# Reading a minibinder interface on guanylate kinase

The target is bacterial guanylate kinase.

Target sequence: MKNKLFVMSSASGAGKSTLQKMVLPDFPDIKYSISATTRKPREGEVDGVHYFFKTREEFEELIKNDGLIEYNEVHGNYYGTPKSFVEKTLAEGNRVLFDLDVFGKVNFDKVYPEATGILILPPSDEELERRLRGRGTDSEEVIQLRLHNAKKEVEFAQTQGKYEYTIVNDDVEKAAEELRAILKK

Starting minibinder sequence: LKFIEEGKISEEEFKELFGDFVAMQFAANYGDPDEKADYDDLDLEGPYVQLMYEFMVKSLDEFLQ

Predicted starting complex, target first:
């Protein structure tokens, strides 16, 4: 499973999405994971592209049959990652990239312990704080709590997560090259 | 929870903070809108929510000292 399953996680504001957009076009054999959900599609969303849109009954059948790597319920809707997507994609000779937070990575490792973990970090605590403050709507107390939680998430990732690689995203083009090197093997 | 019993934050404040935290993590994982999660609708025994709950309790305990 090494170099076939990749899990990318990031601290808030670290720029993971930007790096993925820059790098994944170079690797057409790496497929981005598609979640299943019971919420209804929104305008412009396509089944099998943005999500696998399931009925609640279909999703509950997946739960019963242990057909999910992980799942949760939020706002009265289930969300989860189907094992069948991974199995099919690997059988077709392709690789899979997952975009999960650190808590999702911990649970993912119970199913695929040999997956390659990649952690994206901001360049400093100061930059993390600047990005959190840049939203402009939170009180100082809320900002300090979010900063505290973000730092604890990084500590959790580095001590409890099993990330083989860490990329500090200071210069986005340099970080993209680091990511390309990891995805090449 | 000790920090609630000690009055450092109310139960209502904790539920709101945790609901926001869950919503932020879910938006990061699943790409859904940034809406607050209702604590009373969360499955605290679910594998993601349980880890997030344990994390948040520990983080708040440290922050509120």
């Amino acid at each position: 499973m090494k170099n076939k399953l990749f899990v990318m996680s990031s601290a808030s504001g670290a720029g993971k999405s930007t790096l993925q957009k820059m790098v994944l076009p170079d690797f057409p054999d790496i497929k981005y994971s598609i979640s299943a959900t019971t919420r209804k599609p929104r305008e412009g969303e396509v089944d099998g592209v943005h999500y696998f849109f399931k009925t609640r009954e279909e999703f509950e059948e997946l739960i019963k049959n242990d057909g999910l790597i992980e799942y949760n319920e939020v706002h009265g809707n289930y969300y989860g990652t189907p094992k069948s997507f991974v199995e099919k994609t690997l059988a077709e000779g392709n690789r899979v990239l997952f975009d999960l937070d650190v808590f999702g990575k911990v649970n993912f490792d119970k199913v695929y312990p040999e997956a390659t973990g990649i952690l994206i970090l901001p360049p400093s605590d100061e930059e993390l704080e600047r990005r959190l403050r840049g939203r402009g709507t939170d009180s100082e107390e809320v900002i300090q709590l979010r900063l505290h939680n973000a730092k604890k998430e990084v500590e959790f990732a580095q001590t409890q997560g099993k990330y083989e690689y860490t990329i500090v995203n200071d210069d986005v083009e340099k970080a993209a090259e680091e990511l390309r090197a990891i995805l090449k093997k | 929870l000790k920090f609630i019993e000690e009055g450092k934050i109310s139960e209502e404040e904790f539920k709101e903070l945790f609901g926001d935290f869950v919503a932020m993590q879910f938006a990061a994982n699943y790409g859904d809108p940034d809406e607050k999660a209702d604590y009373d609708d969360l499955d605290l025994e679910g594998p993601y929510v349980q880890l997030m709950y344990e994390f948040m309790v520990k983080s708040l305990d440290e922050f509120l000292q």

Every structure and binding effect described here is a computed prediction, and none has been measured.

## 1. p.Asp32Trp + p.Ser59Asn

The mutant p.Asp32Trp + p.Ser59Asn scores below the starting design, which remains the running best. Binder Asp32, in a loop, forms salt bridges with target Arg39 and Arg42 and a hydrogen bond with Tyr79. Binder Ser59, in helix 3, hydrogen-bonds to target His148 and Asn149. The mutant cannot be placed reliably on the target, so its contacts are unknown. Losing a negative charge beside arginines is a plausible cost, but either mutation could be responsible.

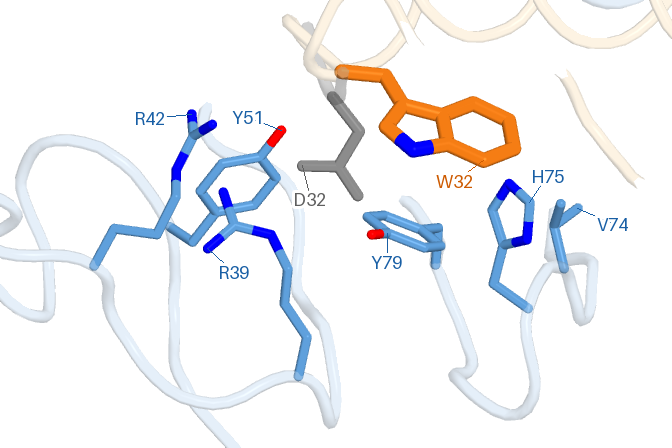
Binder p.Asp32Trp is shown with the old side chain in gray, the new one in orange, and target residues including Arg39, Arg42 and Tyr79 in blue. The close-ups each come from a single predicted structure, whose polar contacts are dashed; the text follows the consensus of the predictions, so the two can differ.

## 2. p.Asn29His + p.Tyr48Arg

Together, p.Asn29His + p.Tyr48Arg score about level with the running best and are not kept. In helix 2, binder Asn29 hydrogen-bonds to the side chain and backbone of target Asp101, whereas histidine bonds to target Glu70 and the Asp99 backbone. In helix 3, binder Arg48 gives up tyrosine's contact with target Asn72 and forms salt bridges with Glu70 and Asp101. One polar network seems to replace another of similar worth.

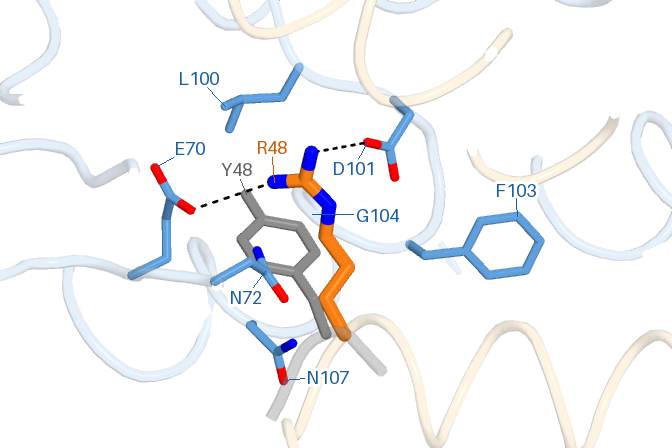
Binder p.Tyr48Arg appears among target residues including Glu70, Asn72 and Asp101.

## 3. p.Pro33Asp

The loop mutation p.Pro33Asp is computed to be roughly neutral, so proline stays. Binder Pro33 rests against target Arg42, while aspartate finds no lasting partner. Putting an acid near an arginine does not guarantee a salt bridge, and the proline contact appears dispensable.

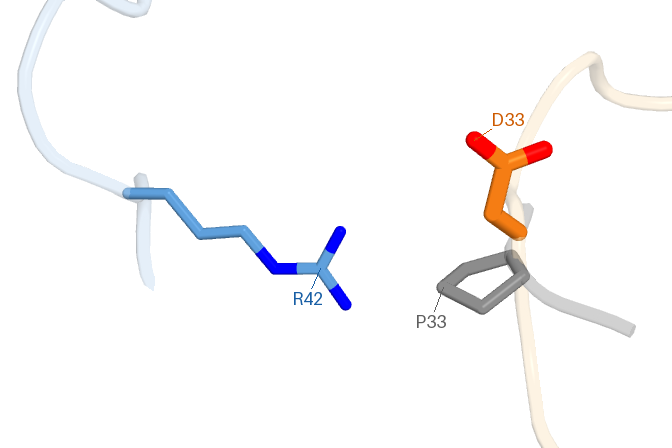
Binder p.Pro33Asp is drawn with target Arg42.

## 4. p.Gln25Tyr + p.Phe55His

With p.Gln25Tyr + p.Phe55His, the design scores below the running best. Binder Gln25, in helix 2, touches target Asp101 and Phe103 and hydrogen-bonds to Glu153. Binder Phe55, in helix 3, lies against target Phe103, Lys152, Glu153 and Phe156. A smaller, more polar histidine may suit those aromatic neighbors poorly. However, the mutant's placement is too uncertain to read, and the tyrosine could also be at fault.

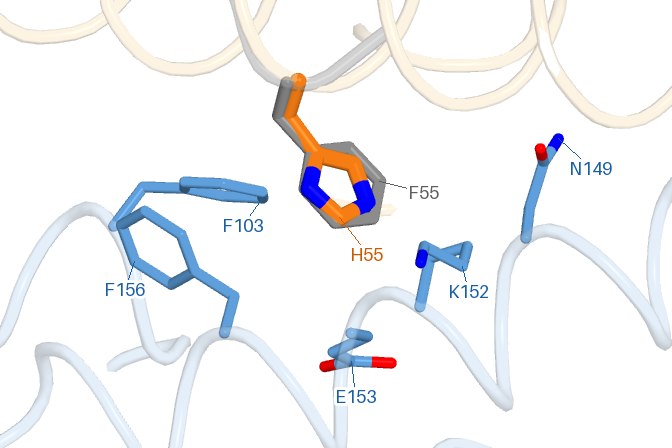
Binder p.Phe55His is shown near target Phe103, Lys152, Glu153 and Phe156.

## 5. p.Tyr48Arg

On its own, p.Tyr48Arg scores about the same as the running best and is set aside. Both side chains lean on target Phe103 and Gly104, and arginine again trades the contact with target Asn72 for salt bridges to Glu70 and Asp101. Charged groups must shed water to pair up, a cost that may cancel the attraction here.

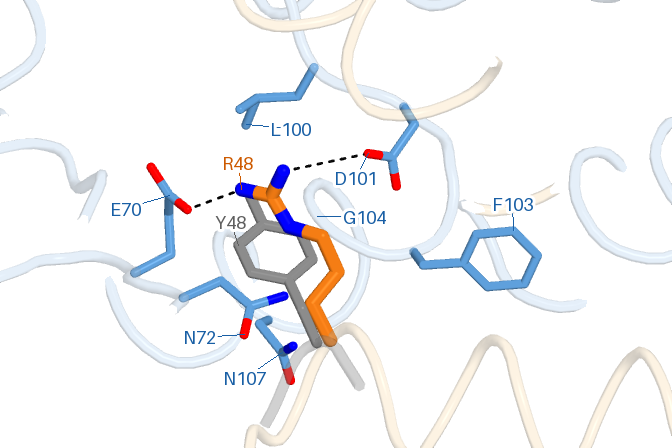
Target Glu70, Asp101, Phe103 and Gly104 surround binder p.Tyr48Arg.

## 6. p.Tyr48His

At the same position, p.Tyr48His is computed to be favorable and becomes the running best. Binder His48 keeps tyrosine's contacts with target Asn72, Phe103 and Gly104 and adds hydrogen bonds to Asn72, Asp101 and the Gly104 backbone. Binder Tyr30 also gains a hydrogen bond to target Asn72. Histidine's compact ring can both donate and accept hydrogen bonds, which probably lets it satisfy this polar site without sacrificing packing.

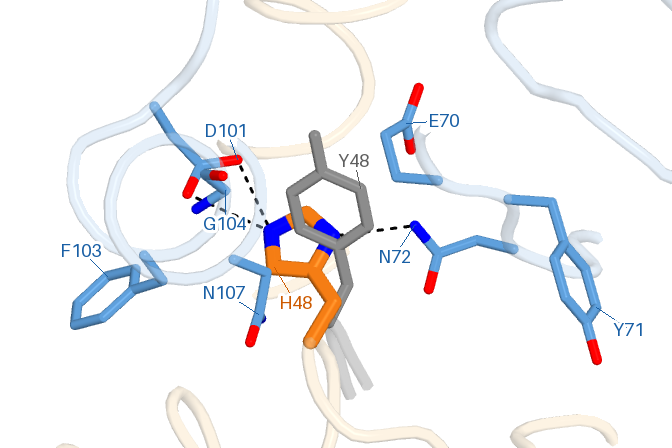
Binder p.Tyr48His is shown with target Asn72, Asp101, Phe103 and Gly104.

## 7. p.Glu35Ile

The mutant p.Glu35Ile scores above the running best, and Ile35 is carried forward with His48. Binder Glu35, in the loop, has no persistent contact, while isoleucine settles against target Val74 and Tyr79. Covering those hydrophobic surfaces with a branched, nonpolar side chain is the likely benefit.

Other contacts shift as well. The backbone of binder Gly31 gains a hydrogen bond to target Tyr51, and binder Asp34 meets target Arg42, although binder Gln25 loses touch with target Phe103.

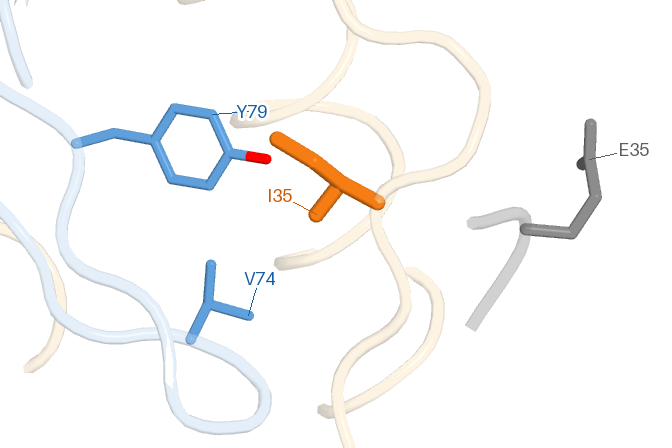
Binder p.Glu35Ile is drawn beside target Val74 and Tyr79, with the old binder overlaid on the new pose.

## 8. p.Phe26Met + p.His48Arg

Combining p.Phe26Met + p.His48Arg gives a mutant that scores far below the running best. In helix 2, binder Met26 touches target Asn72 and Val74, as phenylalanine does. Binder Arg48 gains a salt bridge to target Glu70 but lacks histidine's hydrogen bonds to Asn72, Asp101 and Gly104. Binder Asn29 also loses its bond to the side chain of target Asp101. Dismantling this network probably hurts, consistent with mutants 5 and 6, though methionine may contribute too.

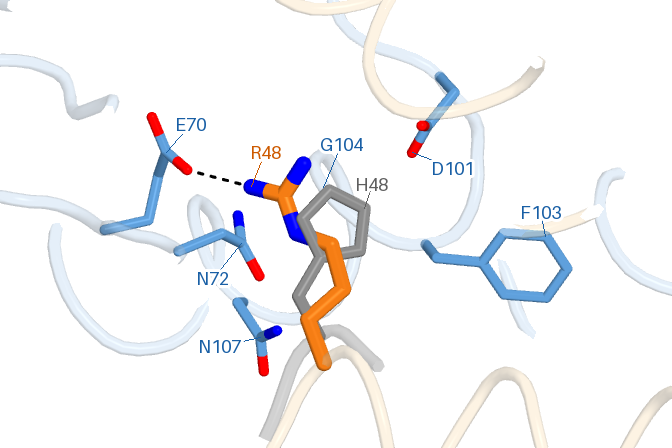
Binder p.His48Arg appears with target Glu70, Asn72, Asp101 and Gly104.

## 9. p.Glu13Arg + p.Met56Phe

The pair p.Glu13Arg + p.Met56Phe is computed to be favorable, and both mutations join the running best. In helix 2, binder Arg13 just grazes target Val142, where glutamate has no stable contact. In helix 3, binder Met56 brushes target Asn149, and phenylalanine extends that light touch to target Leu145. Elsewhere, binder Met24 comes against target Arg146, while binder Asn29 loses its packing and side-chain hydrogen bond with target Asp101. These contacts do not clearly explain the gain, and neither mutation can be credited alone.

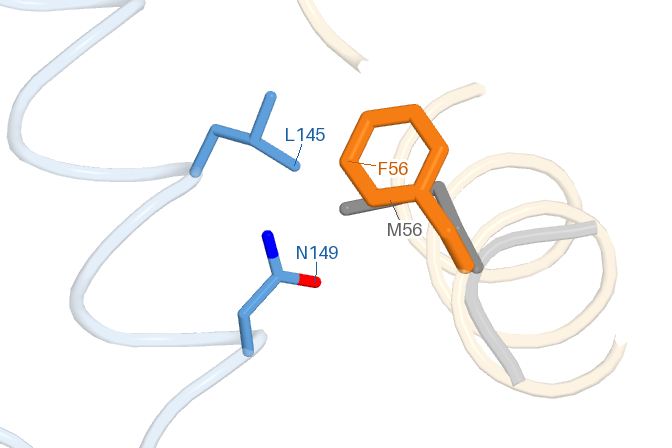
Target Leu145 and Asn149 are shown beside binder p.Met56Phe.

## 10. p.Met24Ala

Shortening a helix 2 side chain with p.Met24Ala makes little computed difference, and methionine stays. Alanine gives up the contact with target Arg146, while binder Asn29 recovers its packing and hydrogen bond with target Asp101. Either the changes offset each other or neither matters much.

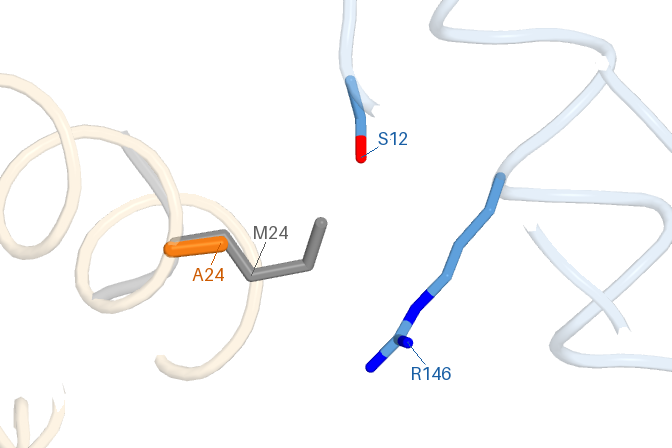
Binder p.Met24Ala is drawn with target Ser12 and Arg146.

## 11. p.Met52Ile + p.Glu62Gln

In helix 3, p.Met52Ile + p.Glu62Gln scores roughly even with the running best, which is unchanged. Binder Ile52 preserves methionine's contact with target Phe103. Binder Gln62 replaces the salt bridge to target Lys152 with a hydrogen bond. Each position keeps its partner and broadly similar chemistry, which may explain the tolerance.

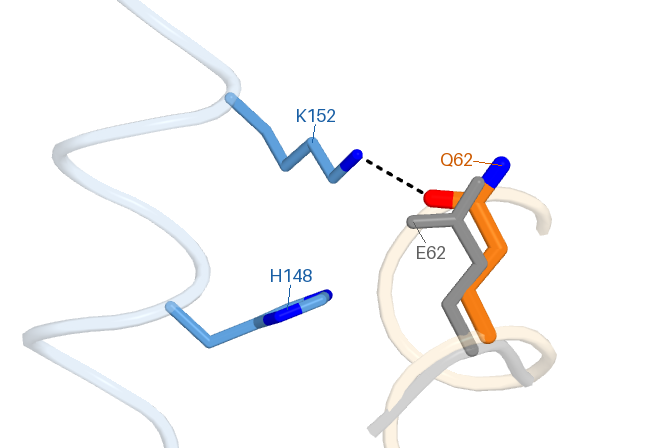
Binder p.Glu62Gln is shown near target His148 and Lys152.

## 12. p.Tyr30Glu + p.Phe63Tyr

The mutant p.Tyr30Glu + p.Phe63Tyr is computed to be strongly unfavorable. Binder Tyr30, in helix 2, hydrogen-bonds to target Glu70 and Asn72. Glutamate loses those bonds, though it retains the contact with target Tyr79 and the backbone bond to Tyr51. In helix 3, binder Tyr63 meets target Gln144, Leu145 and His148 just as phenylalanine does.

Among wider changes, binder Asn29 loses its bond to the backbone of target Asp101, binder Gly31 loses its bond to target Tyr51, and binder Asp43 approaches the like-charged target Glu73. Placing an acid near target Glu70 is the likelier culprit, but that mutation is not tested alone.

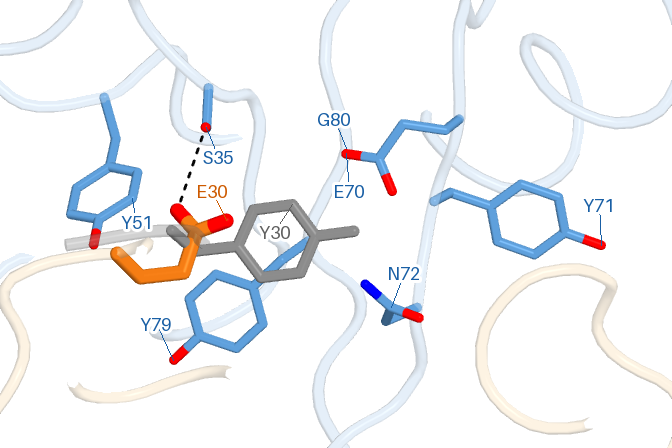
Binder p.Tyr30Glu appears among target Tyr51, Glu70, Asn72 and Tyr79.

## 13. p.Ile35Phe + p.Ser59Gln

With p.Ile35Phe + p.Ser59Gln, the binder scores below the running best. Binder Phe35 still covers target Val74 and Tyr79. Binder Gln59 stays bonded to target His148 and reaches Lys152, but drops the hydrogen bond to Asn149. The salt bridge from binder Glu62 to target Lys152 disappears, as do the links from binder Asp34 to target Arg42 and from binder Asp38 to target His75. Either larger side chain could be disturbing its neighbors.

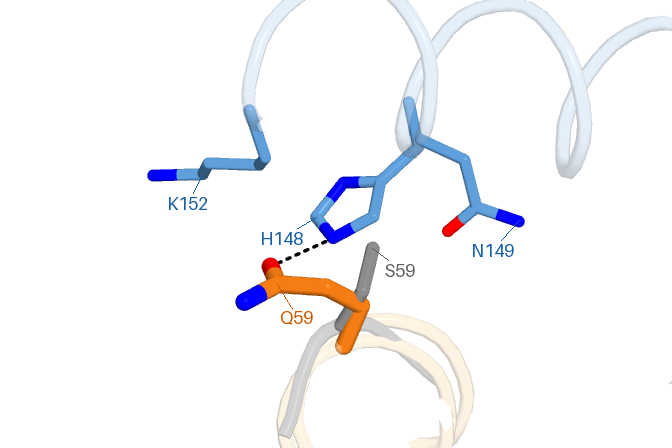
Binder p.Ser59Gln is drawn with target His148, Asn149 and Lys152.

## 14. p.Ser59Asp

The single mutation p.Ser59Asp is computed to be unfavorable. Aspartate still hydrogen-bonds to target His148 and Asn149 and also touches Lys152, but the bond from its own backbone to target His148 is gone. Serine's small size may allow a closer fit between the helices. That reading also agrees with the asparagine and glutamine mutants, although each carries another mutation.

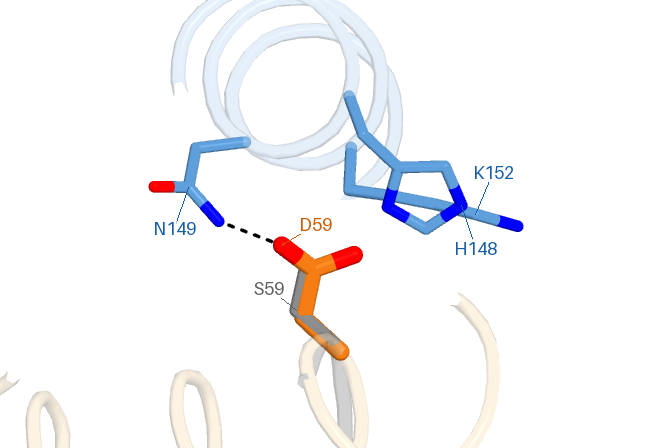
Target His148, Asn149 and Lys152 frame binder p.Ser59Asp.

## 15. p.Phe26Thr + p.Lys36Asp

The combination p.Phe26Thr + p.Lys36Asp scores far below the running best. Binder Thr26 still touches target Val74 and exchanges packing against Asn72 for a hydrogen bond. Binder loop position 36 only skims target Val74 and His75 with either side chain. Despite some new contacts elsewhere, binder Tyr30 loses its bond to target Asn72, and binder Gln25 switches its hydrogen bond from target Glu153 to Asp101. The phenylalanine ring may brace this region, since mutant 8 also removes it and fares poorly, but neither mutant isolates it.

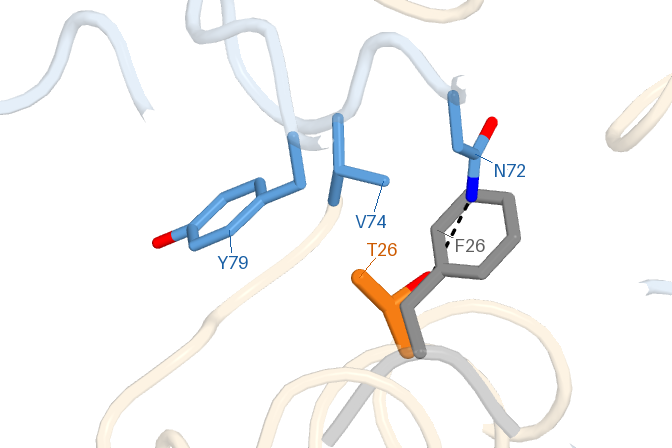
Binder p.Phe26Thr is shown with target Asn72, Val74 and Tyr79.

## 16. p.Gln25His

The computed effect of p.Gln25His is close to neutral, so glutamine is retained. Binder His25 keeps the hydrogen bond to target Glu153, adds one to Asp101 and lays its ring against Phe103 and Glu153. Binder Lys36 also settles against target His75. A busier interface is not necessarily predicted to bind more tightly.

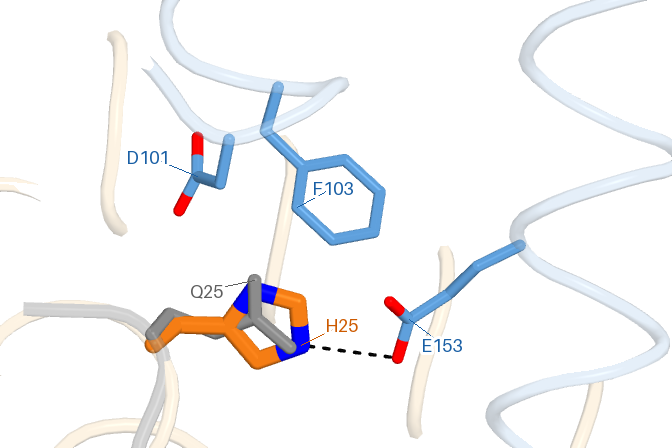
Binder p.Gln25His appears beside target Asp101, Phe103 and Glu153.

## 17. p.Leu42Phe + p.His48Tyr

The mutant p.Leu42Phe + p.His48Tyr scores below the running best. In the loop, binder Phe42 makes fuller contact with target Val74 than leucine does, and binder Asp41 replaces Asp38 in bonding to target His75. Binder Tyr48 fills its site and bonds to target Asp101, but lacks histidine's hydrogen bonds to Asn72 and the Gly104 backbone. Their loss is a plausible cause given mutant 6, though the separate effect of Phe42 is unknown.

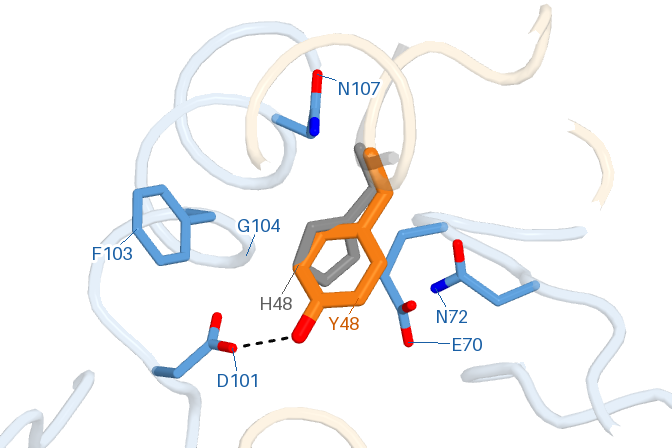
Binder p.His48Tyr is drawn with target Asn72, Asp101, Phe103 and Gly104.

## The resulting design

The overall best is mutant 9, which carries p.Glu13Arg + p.Glu35Ile + p.Tyr48His + p.Met56Phe. It scores far above the starting design, and its interface is predicted with confidence.

Final sequence: LKFIEEGKISEERFKELFGDFVAMQFAANYGDPDIKADYDDLDLEGPHVQLMYEFFVKSLDEFLQ

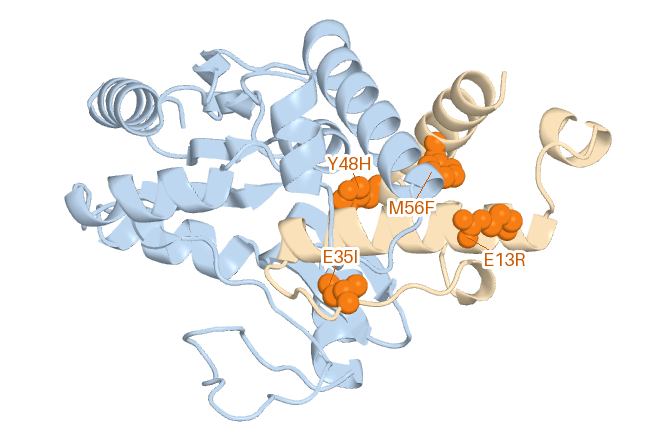
The whole complex shows the target in pale blue and the binder in pale orange, with side chains that differ from the start as orange spheres.

## What this target wants from a binder

The predictions favor well-placed hydrogen bonds around target Glu70, Asn72 and Asp101. Histidine suits binder position 48 better than tyrosine or arginine, with binder Gln25, Asn29 and Tyr30 filling out the polar region. They also favor a hydrophobic side chain at binder position 35, where isoleucine covers target Val74 and Tyr79, and a small serine at position 59 against target His148 and Asn149.

Evidence from paired mutations is less direct. It supports keeping binder Asp32 beside target Arg39 and Arg42, and aromatic rings at binder Phe26, Tyr30 and Phe55. Binder Arg13 and Phe56 are favorable as a pair. In the modelled complex, binder Phe21, Leu51, Met52 and Phe55 gather around target Phe103, while binder Leu17, Leu60 and Phe63 cover target Leu145, suggesting that these positions should stay nonpolar.

Binder positions 24, 25, 33, 52 and 62 each tolerate an alternative. The predictions argue against enlarging Ser59 or replacing His48 and, more tentatively, against putting an acid at position 30 or removing the ring at position 26. An added salt bridge or contact is best judged alongside whatever it displaces.